Reading a nanobody interface on a PfkB domain protein

A glutamate near the end of the target chain stands out in this binding site, where it takes hydrogen bonds from both the backbone and the side chains of a nanobody's CDR2 loop. The target is a carbohydrate kinase PfkB domain-containing protein, and the sequence shown may be one domain of it. Every structure and binding outcome here is computed, not measured.

Target sequence: MEIKTIVIGDIFQCYCDDAGAEFKINIDINTAKVDSVGVGDLTIANLIAATKKAKKLFVNYLIDTKSESFFD

Starting nanobody: EVQLVESGGGLVKPGGSLRLSCAASGMVIEFFLVAWFRQAPGKEREFVSAISISRSIKYADSVKGRFTISRDNAKNSLYLQMNSLRAEDTAVYYCAASNRPSSRYDFQYWGQGTLVTVSS

Here is the predicted structure of the unmutated complex.
Amino acid sequence: MEIKTIVIGDIFQCYCDDAGAEFKINIDINTAKVDSVGVGDLTIANLIAATKKAKKLFVNYLIDTKSESFFD
Amino acid sequence: EVQLVESGGGLVKPGGSLRLSCAASGMVIEFFLVAWFRQAPGKEREFVSAISISRSIKYADSVKGRFTISRDNAKNSLYLQMNSLRAEDTAVYYCAASNRPSSRYDFQYWGQGTLVTVSS
Repeated sequence: MEIKTIVIGDIFQCYCDDAGAEFKINIDINTAKVDSVGVGDLTIANLIAATKKAKKLFVNYLIDTKSESFFD
Repeated sequence: EVQLVESGGGLVKPGGSLRLSCAASGMVIEFFLVAWFRQAPGKEREFVSAISISRSIKYADSVKGRFTISRDNAKNSLYLQMNSLRAEDTAVYYCAASNRPSSRYDFQYWGQGTLVTVSS
């Protein structure tokens, strides 16, 4: 449910805590590959939902850092 | 290892069409500014078209209405449909991608290019 984000080097990291299932979703900024797995009572549905939220937050991060700064 | 590999170039007569493909590997193209550039012999590399991270599309004025850029995230690929080709479209076409702040020609990743020749 709650997702907090931090950037550590080239990793965009999302901390996710949902009903006692604590996990991290890491997105490599250079490749946009997603890596990380939760522990505890993690469902496939919760992982899919959290991954979707992390990707949306990553897009916002990329835009805020001007990663699509203009090619004109 | 990140790779962008262009294909689909060739020889075509004026007024003809070609479809270029750019297959990406080692990266997830969905989260990148992706672009086509071209370079004719003896000339500087020039912008052709781009899809931003926020999914906006831009075209160079010289190709508007004739070229269509598209992306297939499931195939991790970028495309350029080129119609109504002219001799001035003859160039090596390059696929490029970036998701960091970049200048006009300072993209993170580049393909090796595919040659398009438009000649009678």

Numbering is sequential along each chain and follows no antibody scheme. The glutamate is target Glu68, in a helical region that also carries Phe70 and Phe71. The binder's CDR1 lies along target Thr31 to Lys33, while CDR3 reaches target Asp10, Ile29 and Asn30. Each step makes one or more swaps in the parent sequence, meaning the best nanobody so far, and is judged against it.

Problem 1. What does Met27→Gln, in CDR1, do to the starting design?

Solution. Predicted affinity is far lower. Met27 rests against target Thr31, and with glutamine the model finds no reliable placement for the nanobody. The two side chains are similar in length, so the amide's polarity may be what suits this spot poorly.

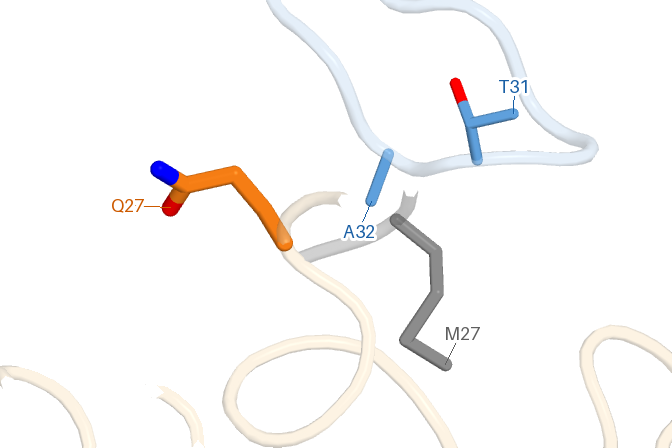
Met27→Gln is laid onto the parent's pose beside target Thr31 and Ala32, with the old side chain gray, the new one orange and target residues blue. Each close-up shows one of several predicted models, with close polar atoms joined by dashes; the discussion ignores those that don't recur across predictions.

Problem 2. How does Ser102→Arg, in CDR3, fare?

Solution. It comes out far behind in the prediction. Ser102 only grazes target Ser69, yet the variant has no dependable binding arrangement. So slight a contact does not explain the loss.

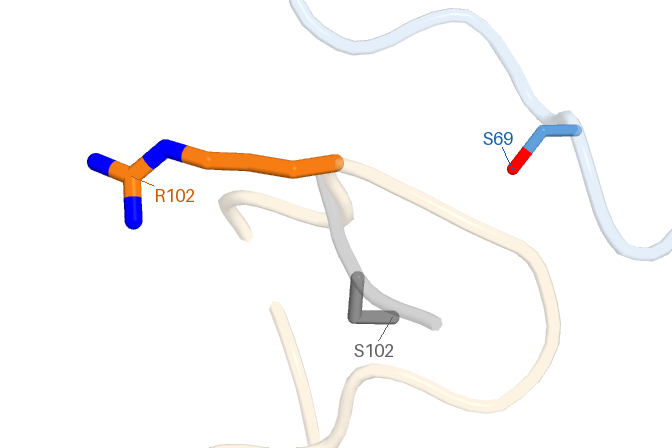
Ser102→Arg is shown with target Ser69.

Problem 3. What follows from Phe32→Val/Pro101→Gln, in CDR1 and CDR3?

Solution. Predicted binding is sharply reduced. In the parent, Phe32 touches target Thr31 and Pro101 lies against target Lys66 and Ser67; the variant cannot be placed with confidence. Valine offers less surface and glutamine lacks proline's backbone restraint, so either swap could be responsible.

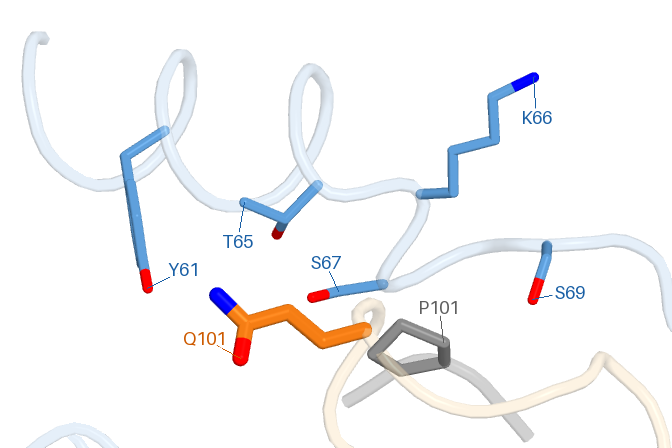
Pro101→Gln is laid onto the parent's pose near target Lys66, Ser67 and Ser69.

Problem 4. Does Asn99→Trp, in CDR3, help or hurt?

Solution. The variant is much less likely to bind, by the model, and its position is uncertain. Asn99 hydrogen-bonds to the backbone of target Ile29, touches target Leu62 and bonds through its own backbone to target Ser67. A bulky indole probably cannot fit where this small amide links both sides of the site.

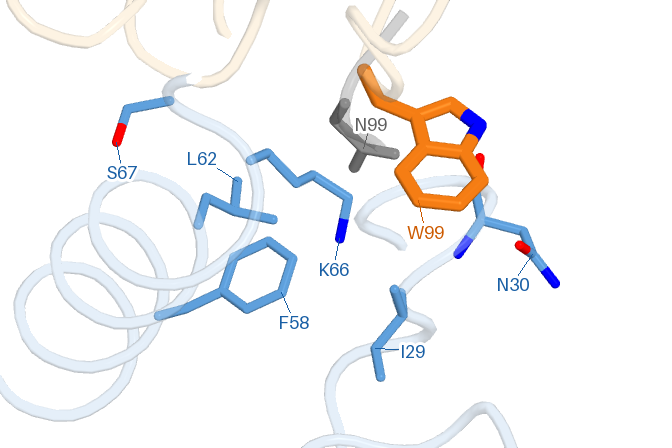
Asn99→Trp is shown among target Ile29, Asn30, Leu62 and Ser67.

Problem 5. What happens with an acid in CDR3, Ser102→Asp?

Solution. This step brings a large predicted loss. Serine's faint contact with target Ser69 gives way to a complex the model cannot settle. The added charge may matter, but the contacts offer no clear cause.

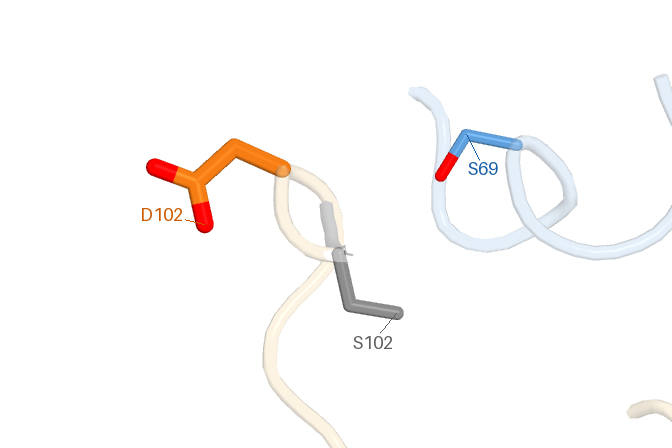
Ser102→Asp is shown beside target Ser69.

Problem 6. How does the CDR3 pair Arg100→Ser/Pro101→Asn compare with the parent sequence?

Solution. Predicted affinity is much lower, and no trustworthy complex emerges. Arg100 forms a salt bridge with target Asp10 and a hydrogen bond with target Asn30, and serine has neither its charge nor its reach. The proline against target Lys66 and Ser67 goes too, so the blame cannot be divided.

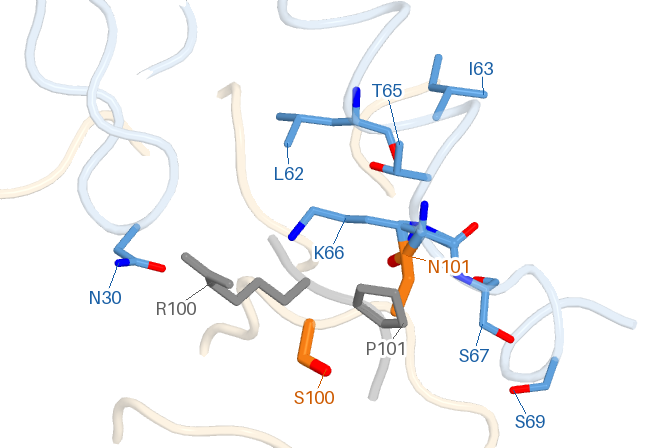
Arg100→Ser/Pro101→Asn is shown with target Asn30, Lys66 and Ser67.

Problem 7. What is the effect of Phe31→Tyr/Leu33→Ile, both in CDR1?

Solution. Predicted binding is improved, and both swaps enter the parent sequence. Tyr31 keeps phenylalanine's contacts with target Ala32, Lys55, Phe58 and Val59, a largely nonpolar patch suited to a ring. Leu33 only brushes target Glu68, whereas Ile33, branched closer to the backbone, packs against target Phe71. Binder Phe32 also gains contact with target Asn30. The new packing is a plausible cause, though neither swap is tested alone.

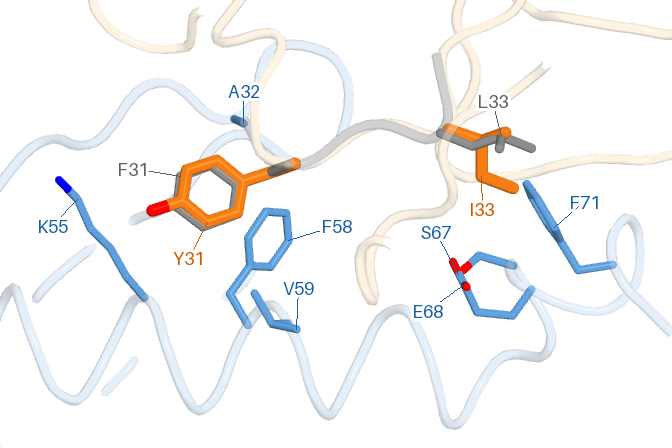
Phe31→Tyr/Leu33→Ile is shown with target Ala32, Lys55, Phe58, Val59, Glu68 and Phe71.

Problem 8. Where does Ser54→Phe, in CDR2, leave the design?

Solution. It falls far behind in the prediction. Serine's hydrogen bond to target Glu68 is replaced by a ring lying against target Val59, Ile63 and Glu68, and binder Pro101 loses touch with target Ser67. Added contact need not be favorable: the ring may crowd the loop or shield the glutamate's charge from water.

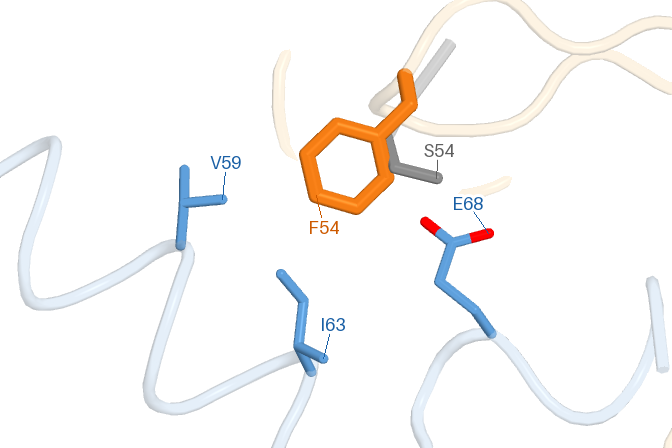
Ser54→Phe is shown with target Val59, Ile63 and Glu68.

Problem 9. What comes of Met27→Ser/Arg100→Tyr, in CDR1 and CDR3?

Solution. The predicted loss is large, with no well-defined docking. Serine has little of the surface that Met27 lays against target Thr31, and tyrosine cannot replace the salt bridge from Arg100 to target Asp10. Either change could account for the result.

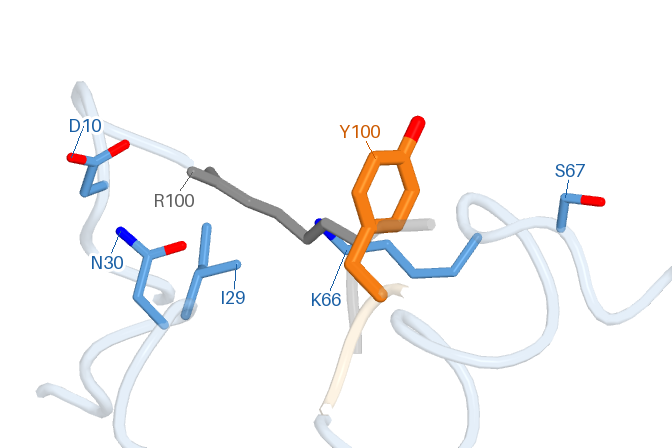
Arg100→Tyr is shown with target Asp10, Ile29 and Asn30.

Problem 10. How does the model judge Val28→Thr/Lys58→Tyr, in CDR1 and CDR2?

Solution. It rates the variant far less likely to bind and cannot position it reliably. In the parent, Val28 pairs backbone to backbone with target Thr31 and nestles against target Ala32 and Lys33, while Lys58 leans on target Phe71. A hydroxyl at 28 or a broad ring at 58 might disturb this packing.

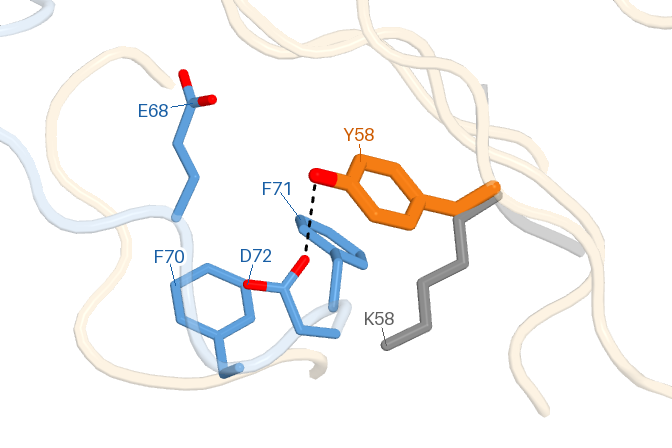
Lys58→Tyr is shown near target Glu68, Phe70, Phe71 and Asp72.

Problem 11. What about Val28→Gly on its own?

Solution. Predicted binding is greatly reduced, and the binding geometry is unresolved. Glycine could in principle keep the backbone hydrogen bond to target Thr31. Valine's side chain therefore seems to matter, by covering target Ala32 and Lys33 or by holding the backbone extended.

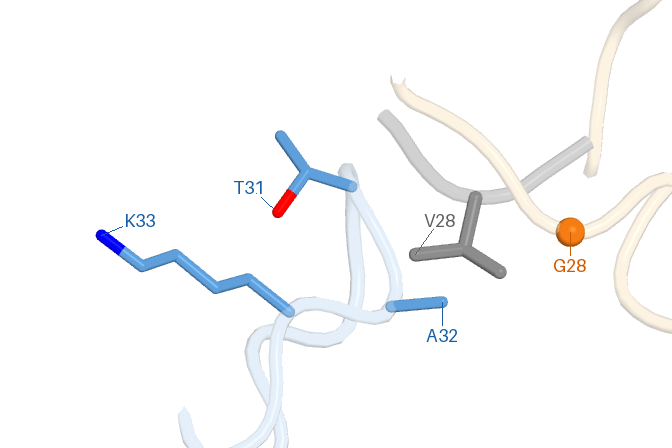
Val28→Gly is shown with target Thr31, Ala32 and Lys33.

Problem 12. What does Ser54→Asn do in CDR2?

Solution. Predicted binding is essentially unchanged, so serine stays. Asn54 gives up the hydrogen bond to target Glu68 and merely skims target Ile63. Binder Phe32 and Pro101 also lose their packing with target Asn30 and Ser67, respectively. These contacts appear dispensable here, which suggests that the trouble in step 8 is phenylalanine's bulk or nonpolar character.

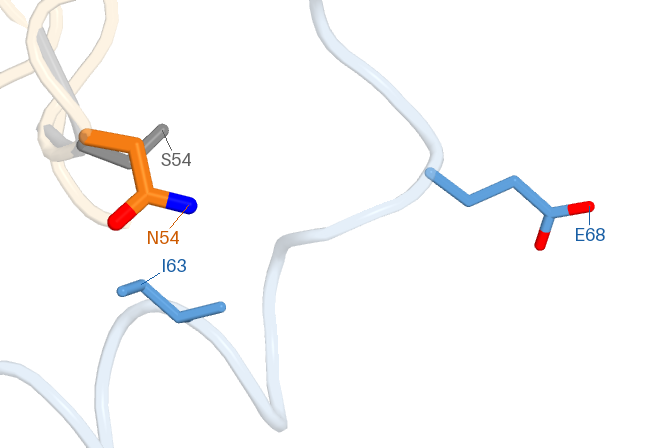
Ser54→Asn is shown with target Ile63 and Glu68.

Problem 13. How does the CDR2 pair Ala50→Phe/Ile53→Arg turn out?

Solution. Predicted affinity drops steeply, leaving no credible placement. Ala50 sits against target Phe70 and Phe71, where a ring may lack room. Ile53 bonds through its backbone to target Glu68 and touches target Leu62, a nonpolar neighbor unlikely to welcome arginine. The two effects cannot be separated.

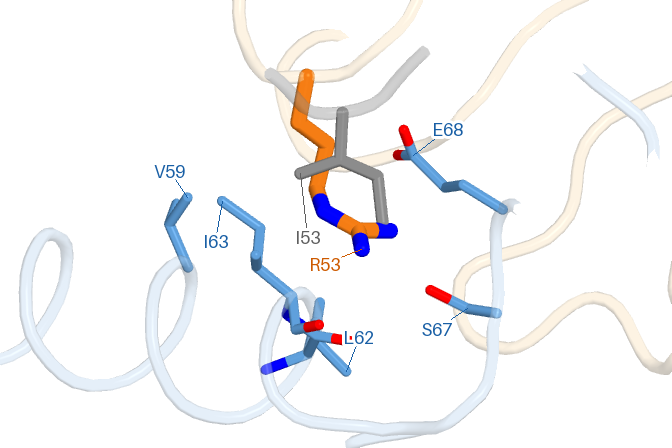
Ile53→Arg is shown among target Val59, Leu62, Ile63 and Glu68.

Problem 14. What results from Ile51→Trp/Asn99→Leu, in CDR2 and CDR3?

Solution. The pair comes out far behind in the prediction, and its contacts cannot be read with confidence. Ile51 hardly reaches target Phe71, but tryptophan could disturb the nanobody's own packing. Leucine is close to asparagine in size, yet its side chain cannot hydrogen-bond to the backbone of target Ile29. Both explanations remain open.

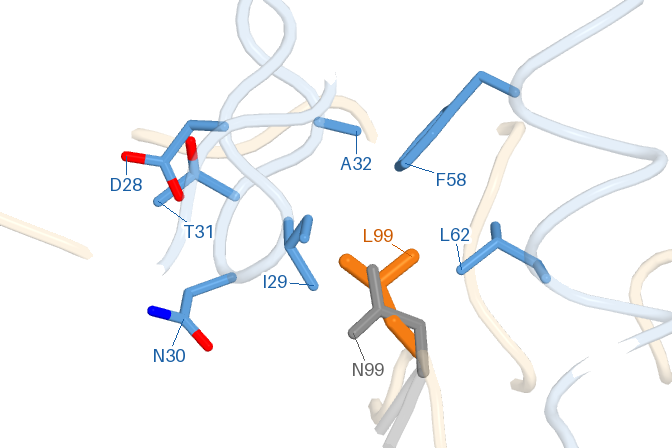
Asn99→Leu is shown with target Ile29, Asn30, Phe58 and Leu62.

Problem 15. How does Ser102→Arg fare in the present parent sequence?

Solution. This time it gives a predicted gain and is carried forward. Ser102 has no consistent target contact, and Arg102 only grazes target Ser69, so the contacts do not explain the gain. The parent differs from that of step 2 only by Tyr31 and Ile33, which suggests that a swap's value can depend on its background.

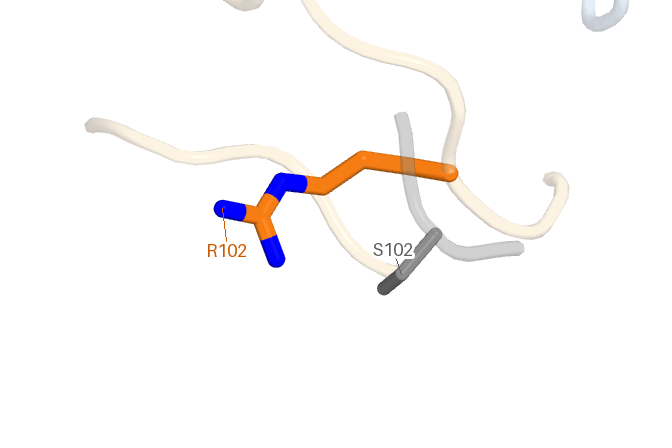
Ser102→Arg is shown with no target residue close enough to draw.

Problem 16. What is the outcome of Gly26→Asp/Ser52→Leu, in CDR1 and CDR2?

Solution. Predicted affinity is higher, and the parent sequence takes both swaps. Gly26 scarcely meets target Thr31 and Lys33, whereas Asp26 forms a salt bridge with that lysine. Leu52 trades serine's hydrogen bond to target Glu68 for packing against it, and stays in contact with target Phe71. Binder Phe47 and Phe107 shift from target Phe70 to Phe71, and binder Arg104 joins them there. Charge pairing and fuller burial of the ring may both contribute.

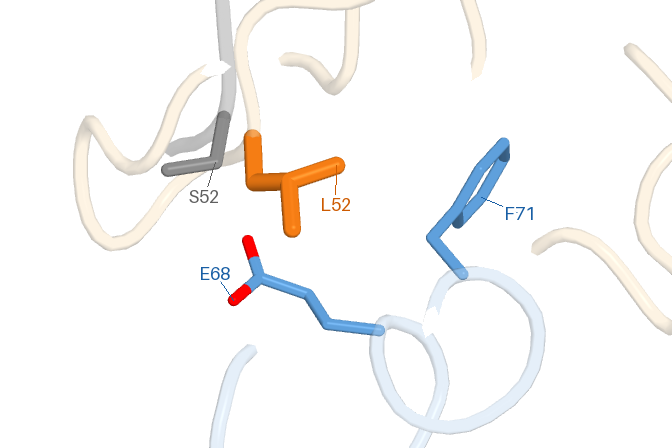
Ser52→Leu is shown with target Glu68 and Phe71.

Problem 17. How does Met27→Phe, in CDR1, compare?

Solution. It comes out about level in the prediction, and methionine stays. Phenylalanine rests on target Thr31 as methionine does, although binder Val28 loses contact with target Lys33. Taken with step 1, this suggests that nonpolar character matters more than exact shape here.

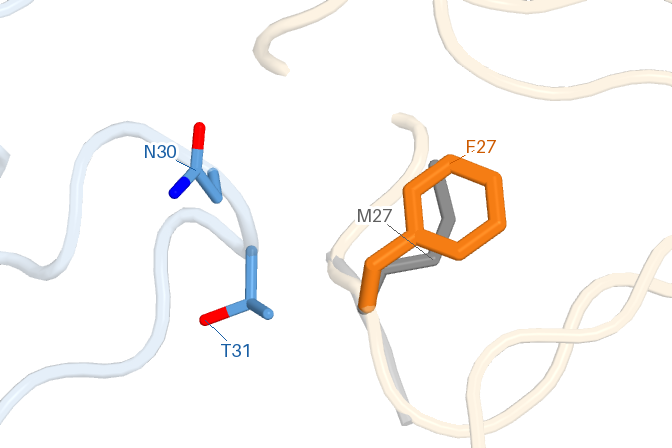
Met27→Phe is shown with target Asn30 and Thr31.

Problem 18. What does Arg100→Asn, in CDR3, do by itself?

Solution. Predicted binding is reduced, so arginine stays. Arg100 pairs with target Asp10, lies along target Ile29 and hydrogen-bonds to target Asn30. The short, neutral Asn100 touches target Lys66 instead, and binder Pro101 loses contact with target Ser67. Arginine's charge and reach are probably what is missed.

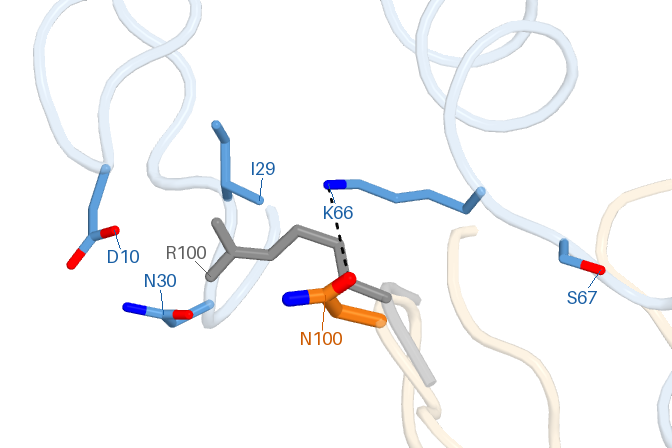
Arg100→Asn is shown with target Asp10, Ile29, Asn30, Lys66 and Ser67.

The best design overall is the variant from step 16, carrying Gly26→Asp/Phe31→Tyr/Leu33→Ile/Ser52→Leu/Ser102→Arg. It comes out far ahead of the start in the prediction, and its interface is modelled with confidence.

Final nanobody: EVQLVESGGGLVKPGGSLRLSCAASDMVIEYFIVAWFRQAPGKEREFVSAILISRSIKYADSVKGRFTISRDNAKNSLYLQMNSLRAEDTAVYYCAASNRPRSRYDFQYWGQGTLVTVSS

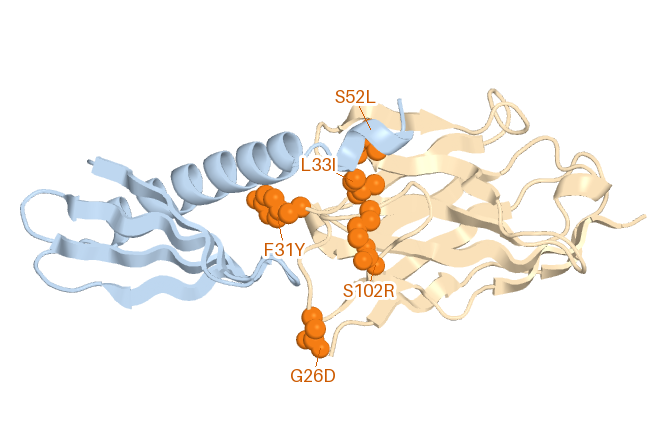
The whole final complex is shown with the target pale blue, the binder pale orange and the side chains that differ from the start as orange spheres.

The predictions favor a binder that surrounds target Phe71 with nonpolar surface, supplied here by Ile33, Phe47, Ala50, Leu52 and Phe107, alongside Lys58 and Arg104. Next to this cluster, the backbone of binder residues 53 and 54 hydrogen-bonds to target Glu68, with Ile53 against target Leu62 and a small polar side chain at 54. In CDR1 they favor a sizeable nonpolar residue at 27, valine at 28 and aromatic rings at 31 and 32. An acid at 26 suits target Lys33, though Asp26, like Tyr31, Ile33 and Leu52, is supported only as part of a pair. In CDR3 they favor Asn99 against the target backbone, Arg100 reaching target Asp10 and proline at 101. Arg102 is favored only with Tyr31 and Ile33 in place.

The predictions argue against glutamine at binder position 27, glycine at 28, phenylalanine at 54, tryptophan at 99, giving up arginine at 100 and, in the starting background, aspartate at 102. Added bulk at 50 or 51 and a charge at 53 also look unfavorable in the model, on the weaker evidence of paired swaps.